Target, a phage protein from Bacillota: MRIKNKKPYYLKRKTVIEDNEGGKYAGYLEEPIPIKANIAPASGKLQAEIYGERLNYILNMLYDENEVMTEGDGICVYVPKESKPDYKIISIKRYSHLVIELEKLL

Starting minibinder, 69 residues: QDEEEEREELEALAEEALAIARKRGLPDLYYYLYMMYQFAMNEDMGFEVADVKEEVRRILRELEEAEEQ

The site spanned the target's N-terminal loop (Met1 to Asn5), a strand surface around Asn60 and Leu62, a helix bearing Leu46 and Gln47, and the loop around Tyr95. The binder covered it with helix 2, the following loop and part of helix 3. All structures and binding effects described here were computed, not measured. Each mutant was compared with the baseline, meaning the best design up to that point.

The first mutant, p.Glu8Arg with p.Asp28Glu and p.Gln38Asn, left predicted binding about the same. Binder position 8, in helix 1, had no stable target contact either way. In helix 2, positions 28 and 38 lost hydrogen bonds to target Tyr95 and Ser43, respectively, suggesting that neither bond was essential. The starting design remained the baseline.

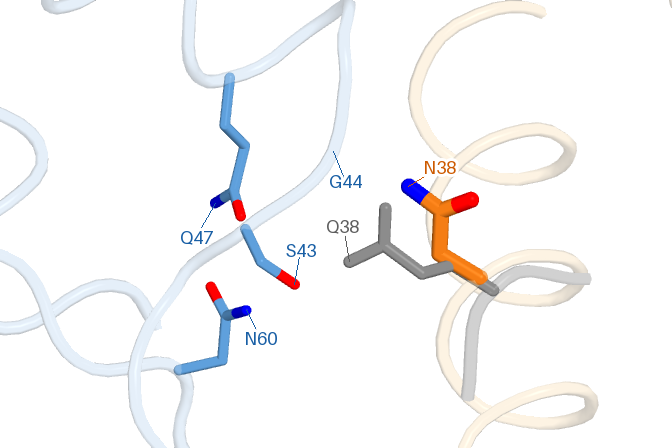
The p.Gln38Asn mutation, with the old side chain gray, the new one orange, and target Ser43, Gly44, Gln47 and Asn60 blue. The close-ups each come from a single predicted structure, whose polar contacts are dashed; some don't hold up in repeat predictions, and the text doesn't count them.

On its own, p.Phe39Arg was predicted to weaken binding. This helix 2 phenylalanine had rested against target Asn60 and Leu62. The mutant could not be placed reliably, but a flexible, charged side chain plausibly suited that partly nonpolar patch poorly.

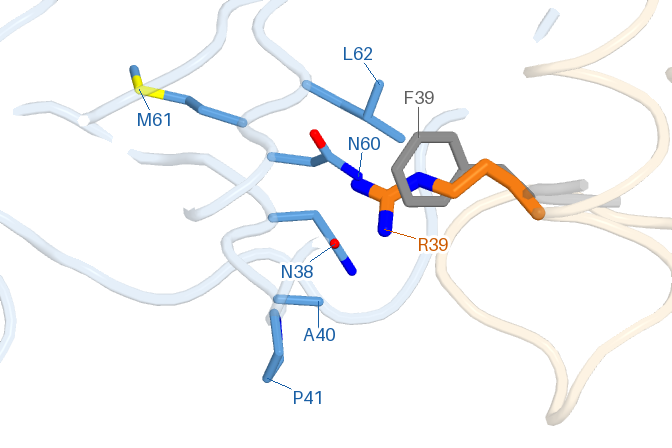
Binder p.Phe39Arg beside target Asn60, Met61 and Leu62.

Combining p.Tyr32Phe, p.Asn42Met and p.Met45Glu made little difference to predicted affinity. Binder Phe32 still touched target Tyr95, while loop position 42 lost its backbone hydrogen bond to target Lys4. Position 45 exchanged packing against target Asn38 and Ala40 for a salt bridge to Lys4 and a backbone bond to Asn5. Gains and losses may have cancelled.

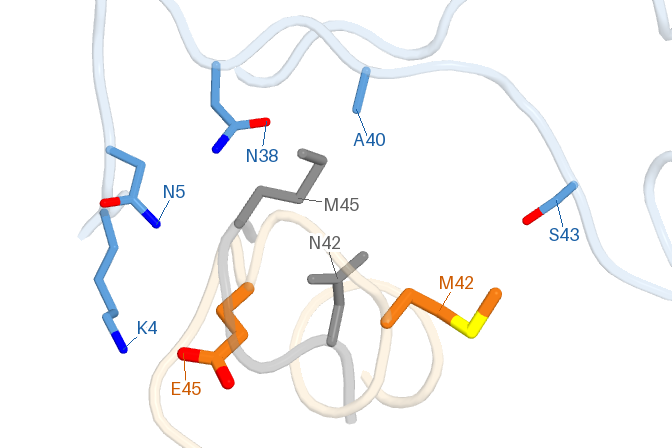
Binder p.Met45Glu and p.Asn42Met with target Lys4, Asn5 and Ser43.

With p.Tyr32Leu, p.Gln38Leu and p.Phe47Ile, predicted binding was essentially unchanged. Binder Leu32 only grazed target Tyr95, and Leu38 lay against target Gln47 and Asn60. The binder loop's Phe47 had contacted target Met1, Arg2, Ile3, Leu62 and His97, whereas isoleucine reached only Met1. The pose also shifted, making individual effects hard to read.

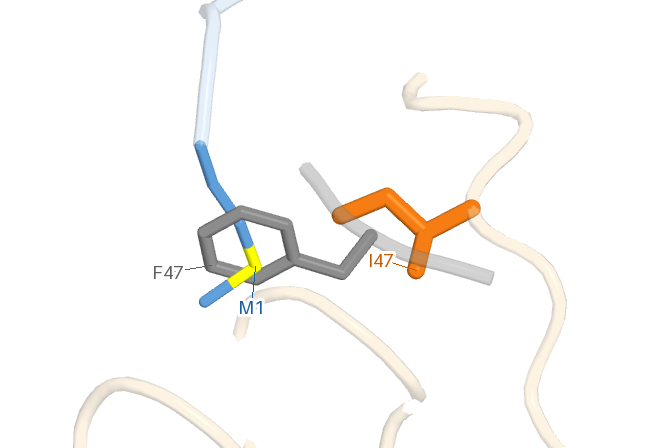
Binder p.Phe47Ile near target Met1, with the old binder overlaid on the new pose.

The mutant carrying p.Tyr31Ile, p.Asp44Asn and p.Gly46Tyr was predicted to bind worse. No trustworthy pose emerged. Isoleucine could not reproduce the hydrogen bonds from binder Tyr31 to target Gln47 and Glu101, but the two loop mutations, at positions whose backbone had bonded to target Asn5 and Lys4, might also have contributed.

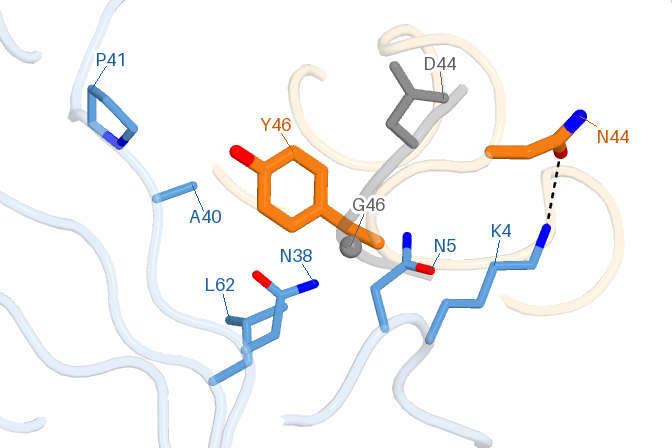
Binder p.Gly46Tyr and p.Asp44Asn near target Lys4, Asn5 and Asn38.

Predicted affinity held roughly steady with p.Tyr32Val. In helix 2, valine kept the contact with target Tyr95 but lost Val99, and binder Leu29 now touched Tyr95 too. An aromatic ring therefore seemed optional here.

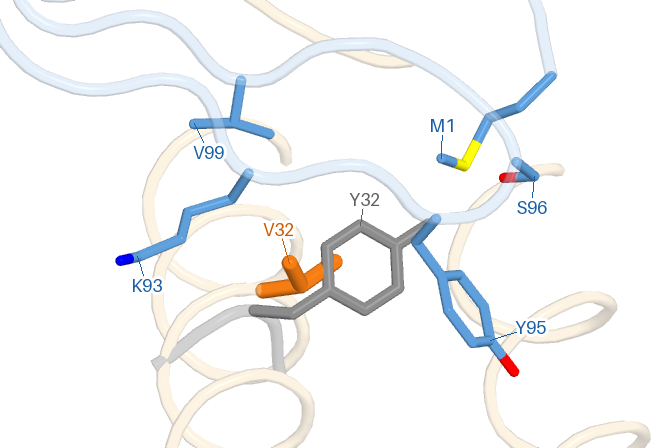
Binder p.Tyr32Val facing target Tyr95 and Val99.

The single mutation p.Gly46Trp had no appreciable effect on predicted binding. Tryptophan preserved the backbone hydrogen bond to target Lys4 and added packing against Asn38, Ala40, Asn60 and Leu62. Meanwhile, binder Glu48 and Asp51 lost their contacts with target Arg2, which may have offset the extra buried surface.

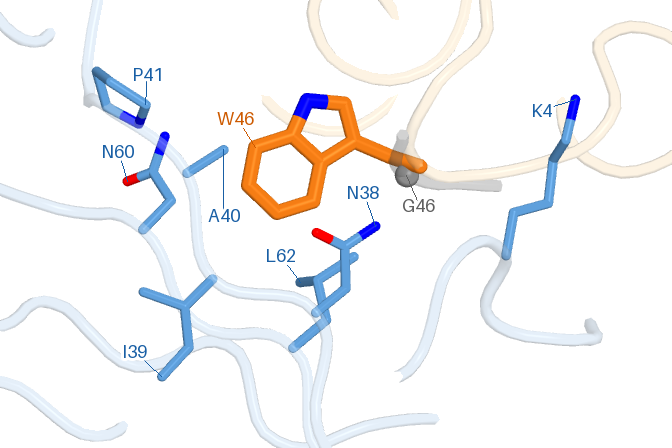
Binder p.Gly46Trp among target Lys4, Asn38, Ala40, Asn60 and Leu62.

In helix 3, p.Asp51Trp reduced predicted binding. Aspartate had touched target Met1 and formed a salt bridge and a hydrogen bond with Arg2. The mutant's placement was uncertain. Since the previous mutant had shed those Arg2 bonds without a net penalty, tryptophan's bulk may have been the greater problem.

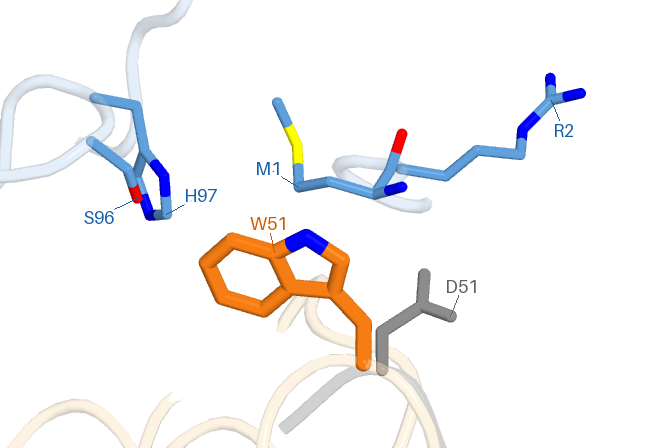
Binder p.Asp51Trp next to target Met1, Arg2 and His97.

Predicted affinity decreased with p.Tyr31Gln, p.Met36Val and p.Phe39Gln. These helix 2 positions had covered target residues including Leu46, Met1 and Leu62, respectively. Replacing two rings with polar amides probably cost packing, although without a dependable pose no single mutation could be blamed.

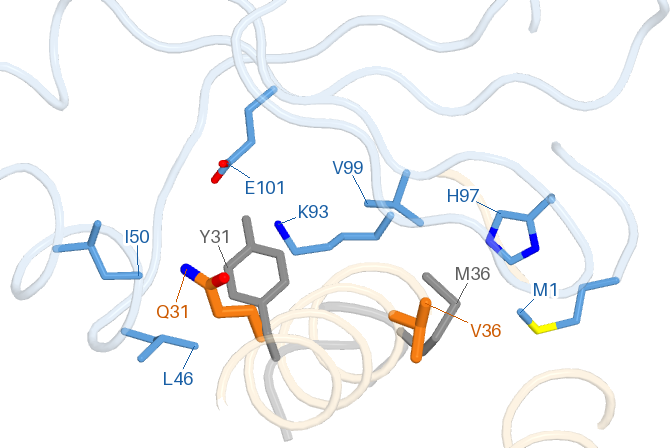
Binder p.Tyr31Gln and p.Met36Val with target Met1, Leu46 and Glu101.

Still on the starting design, p.Met45Gly was predicted to strengthen binding greatly. The loop gave up methionine's packing against target Asn38 and Ala40 and gained a backbone hydrogen bond to Asn5. Helix 2 contacts changed as well: binder Tyr31 reached target Val99, and Tyr34 engaged target Ser43 and Gly44. Glycine's small size and conformational freedom may have let the whole binder settle better. This mutant became the baseline.

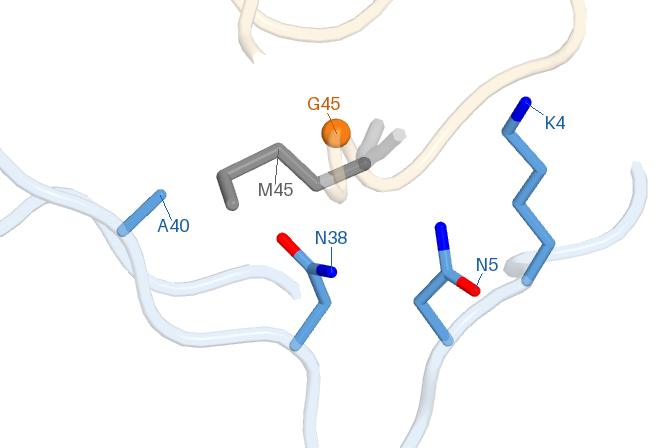
Binder p.Met45Gly alongside target Lys4, Asn5, Asn38 and Ala40.

Against that baseline, p.Met36Ile, p.Asp44Glu and p.Gly45Gln together were predicted to bind far worse. Binder Ile36 still touched target Met1, and the backbone bond from position 44 moved from target Asn38 to Asn5. Binder Gln45 merely brushed the surface, and the recent helix 2 gains disappeared. That fitted a preference for glycine at position 45 without isolating it.

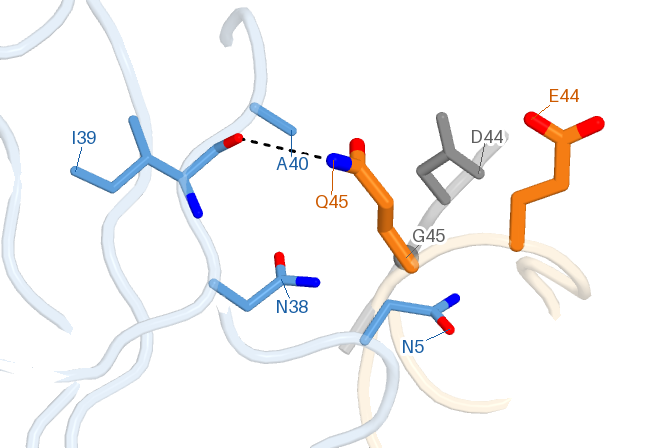
Binder p.Gly45Gln and p.Asp44Glu near target Asn5, Asn38 and Ala40.

Predicted binding was sharply reduced by p.Phe39Leu. Phenylalanine had spanned target Asn60, Met61 and Leu62, while leucine touched only Leu62. Hydrophobicity alone was apparently insufficient, and this strand surface seemed to favor a broad, flat ring.

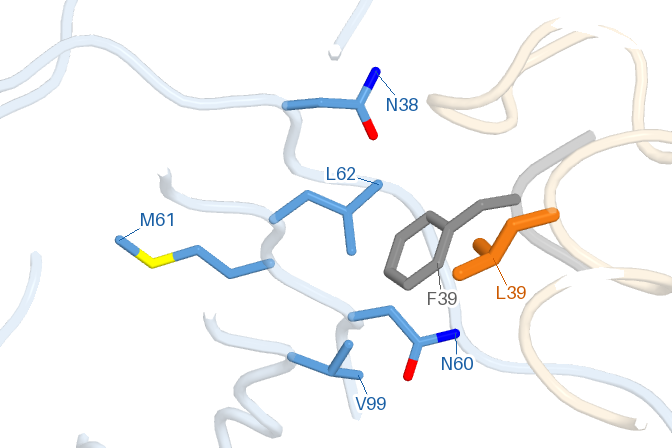
Binder p.Phe39Leu against target Asn60, Met61 and Leu62.

Together, p.Tyr32Trp, p.Gly45Trp and p.Val52Phe were predicted to weaken binding severely. The original residues had packed against target Tyr95, bonded to Asn5 and grazed Met1, respectively. All three replacements added bulk, so crowding was plausible, but there was no reliable pose to confirm it.

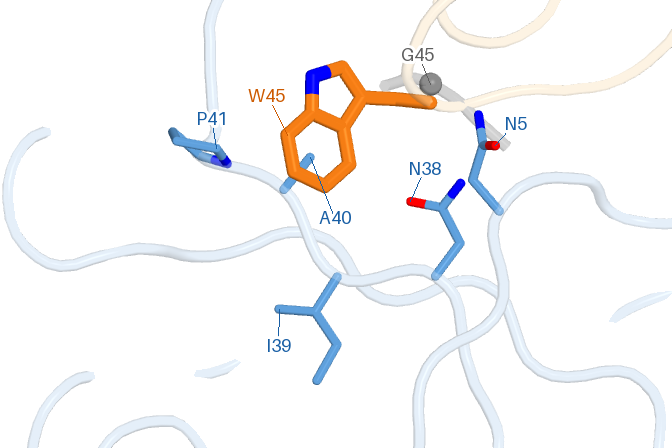
Binder p.Gly45Trp with target Asn5, Asn38 and Ala40.

With p.Tyr31Met, predicted affinity decreased steeply. Tyrosine had lain against target Lys93, Val99 and Glu101, hydrogen bonding to the last. Methionine touched target Leu46 instead, and some binder loop contacts were lost too. The missing ring and hydroxyl probably accounted for the drop.

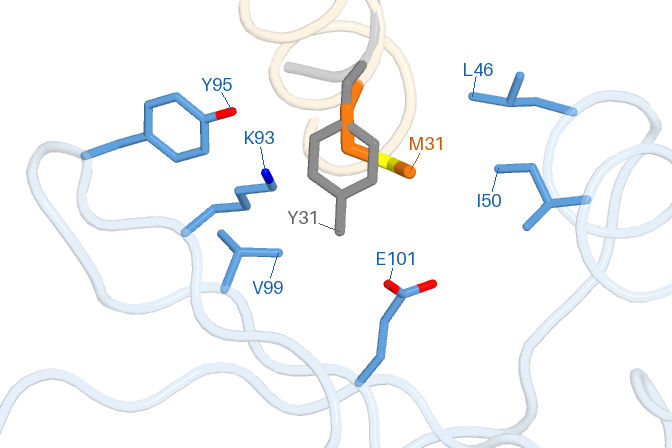
Binder p.Tyr31Met among target Leu46, Lys93, Val99 and Glu101.

Back in the loop, p.Asp44Ala improved predicted binding. The backbone at this position now bonded to target Asn5 as well as Asn38, although binder Gly46 lost its own bond to Asn38. Binder Asp28 and Tyr31 also gained contacts with target Tyr95. A small, neutral side chain may have suited a position that bound through its backbone. Ala44 joined Gly45 in the baseline.

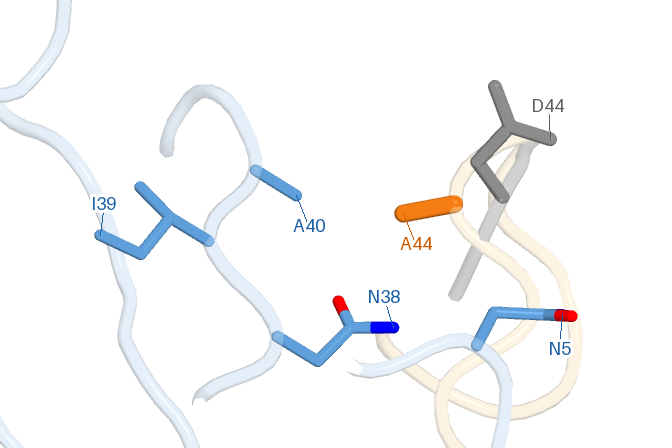
Binder p.Asp44Ala beside target Asn5 and Asn38.

Repeated on this baseline, p.Tyr31Met was predicted to bind much worse. Methionine again reached only target Leu46, forfeiting Lys93, Tyr95, Val99 and the hydrogen bond to Glu101. The altered loop evidently could not compensate.

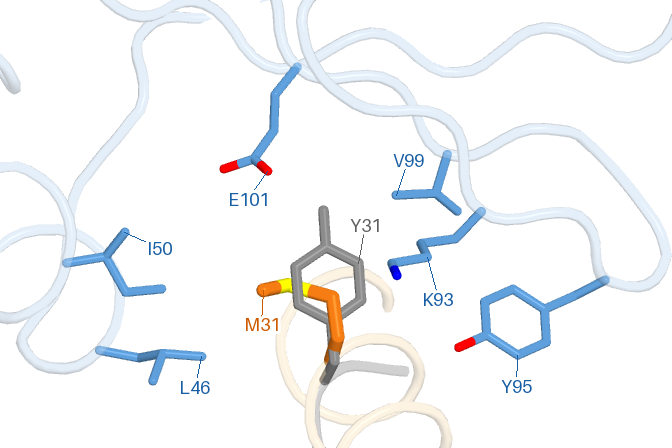
Binder p.Tyr31Met with target Leu46, Lys93, Tyr95, Val99 and Glu101.

Predicted affinity increased with p.Arg22Lys, p.Tyr34His and p.Phe47Tyr. In helix 1, Arg22 had sat near the like-charged target Lys45, whereas lysine made no lasting contact, perhaps easing repulsion. Binder His34 stayed against target Gly44 and Leu46 but lacked tyrosine's hydrogen bonds. Binder Tyr47 lost target Arg2 and Ile3, kept Met1, Leu62 and His97, and added a hydrogen bond to His97. The three effects could not be separated, and all three mutations were kept.

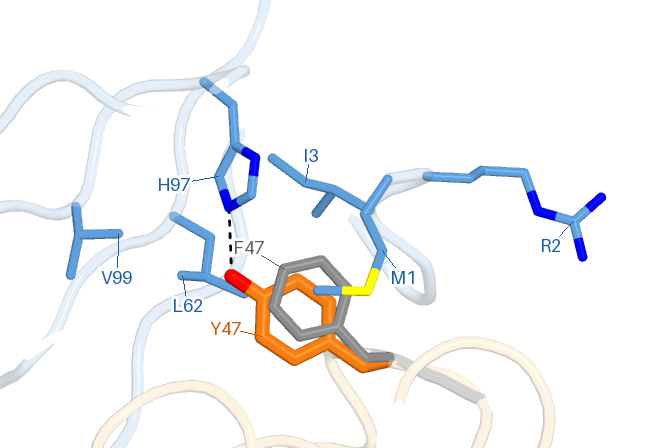
Binder p.Phe47Tyr near target Met1, Leu62 and His97.

The best design overall thus carried p.Arg22Lys, p.Tyr34His, p.Asp44Ala, p.Met45Gly and p.Phe47Tyr. It was predicted to bind far better than the start, with a confidently modelled interface.

Final sequence: QDEEEEREELEALAEEALAIAKKRGLPDLYYYLHMMYQFAMNEAGGYEVADVKEEVRRILRELEEAEEQ

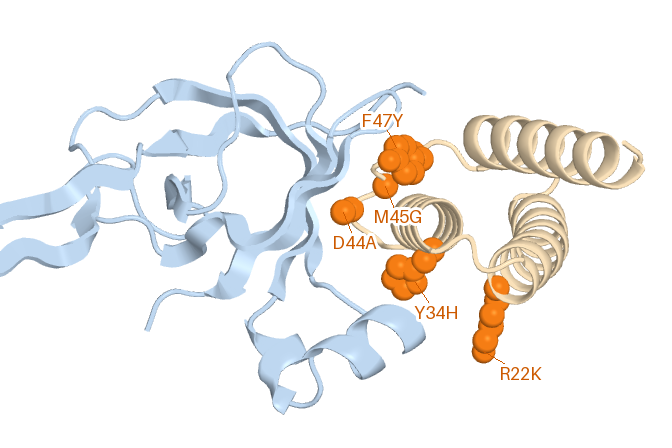
The final complex, with the target pale blue, the binder pale orange and the mutated side chains as orange spheres.

For this target, the predictions favored two aromatic anchors on binder helix 2. Tyr31 supplied a ring for the patch around target Lys93, Tyr95 and Val99, plus a hydrogen bond to Glu101. Phe39 covered target Asn60 and Leu62. Even hydrophobic substitutes, methionine at 31 and leucine at 39, carried large predicted penalties.

In the binder loop, the predictions favored small residues, Ala44 and especially Gly45, with backbone hydrogen bonds to target Asn5 and, for Ala44, Asn38. Binder position 46 bonded to target Lys4 as either glycine or tryptophan. Tyrosine at binder position 47 fitted among target Met1, Leu62 and His97, though its support came only from a combined mutant. Binder positions 32 and 38 appeared more forgiving. The changes to avoid, by these predictions, were removing either aromatic anchor, restoring a long side chain at binder position 45, and placing tryptophan at binder position 51 beside the target's N-terminus.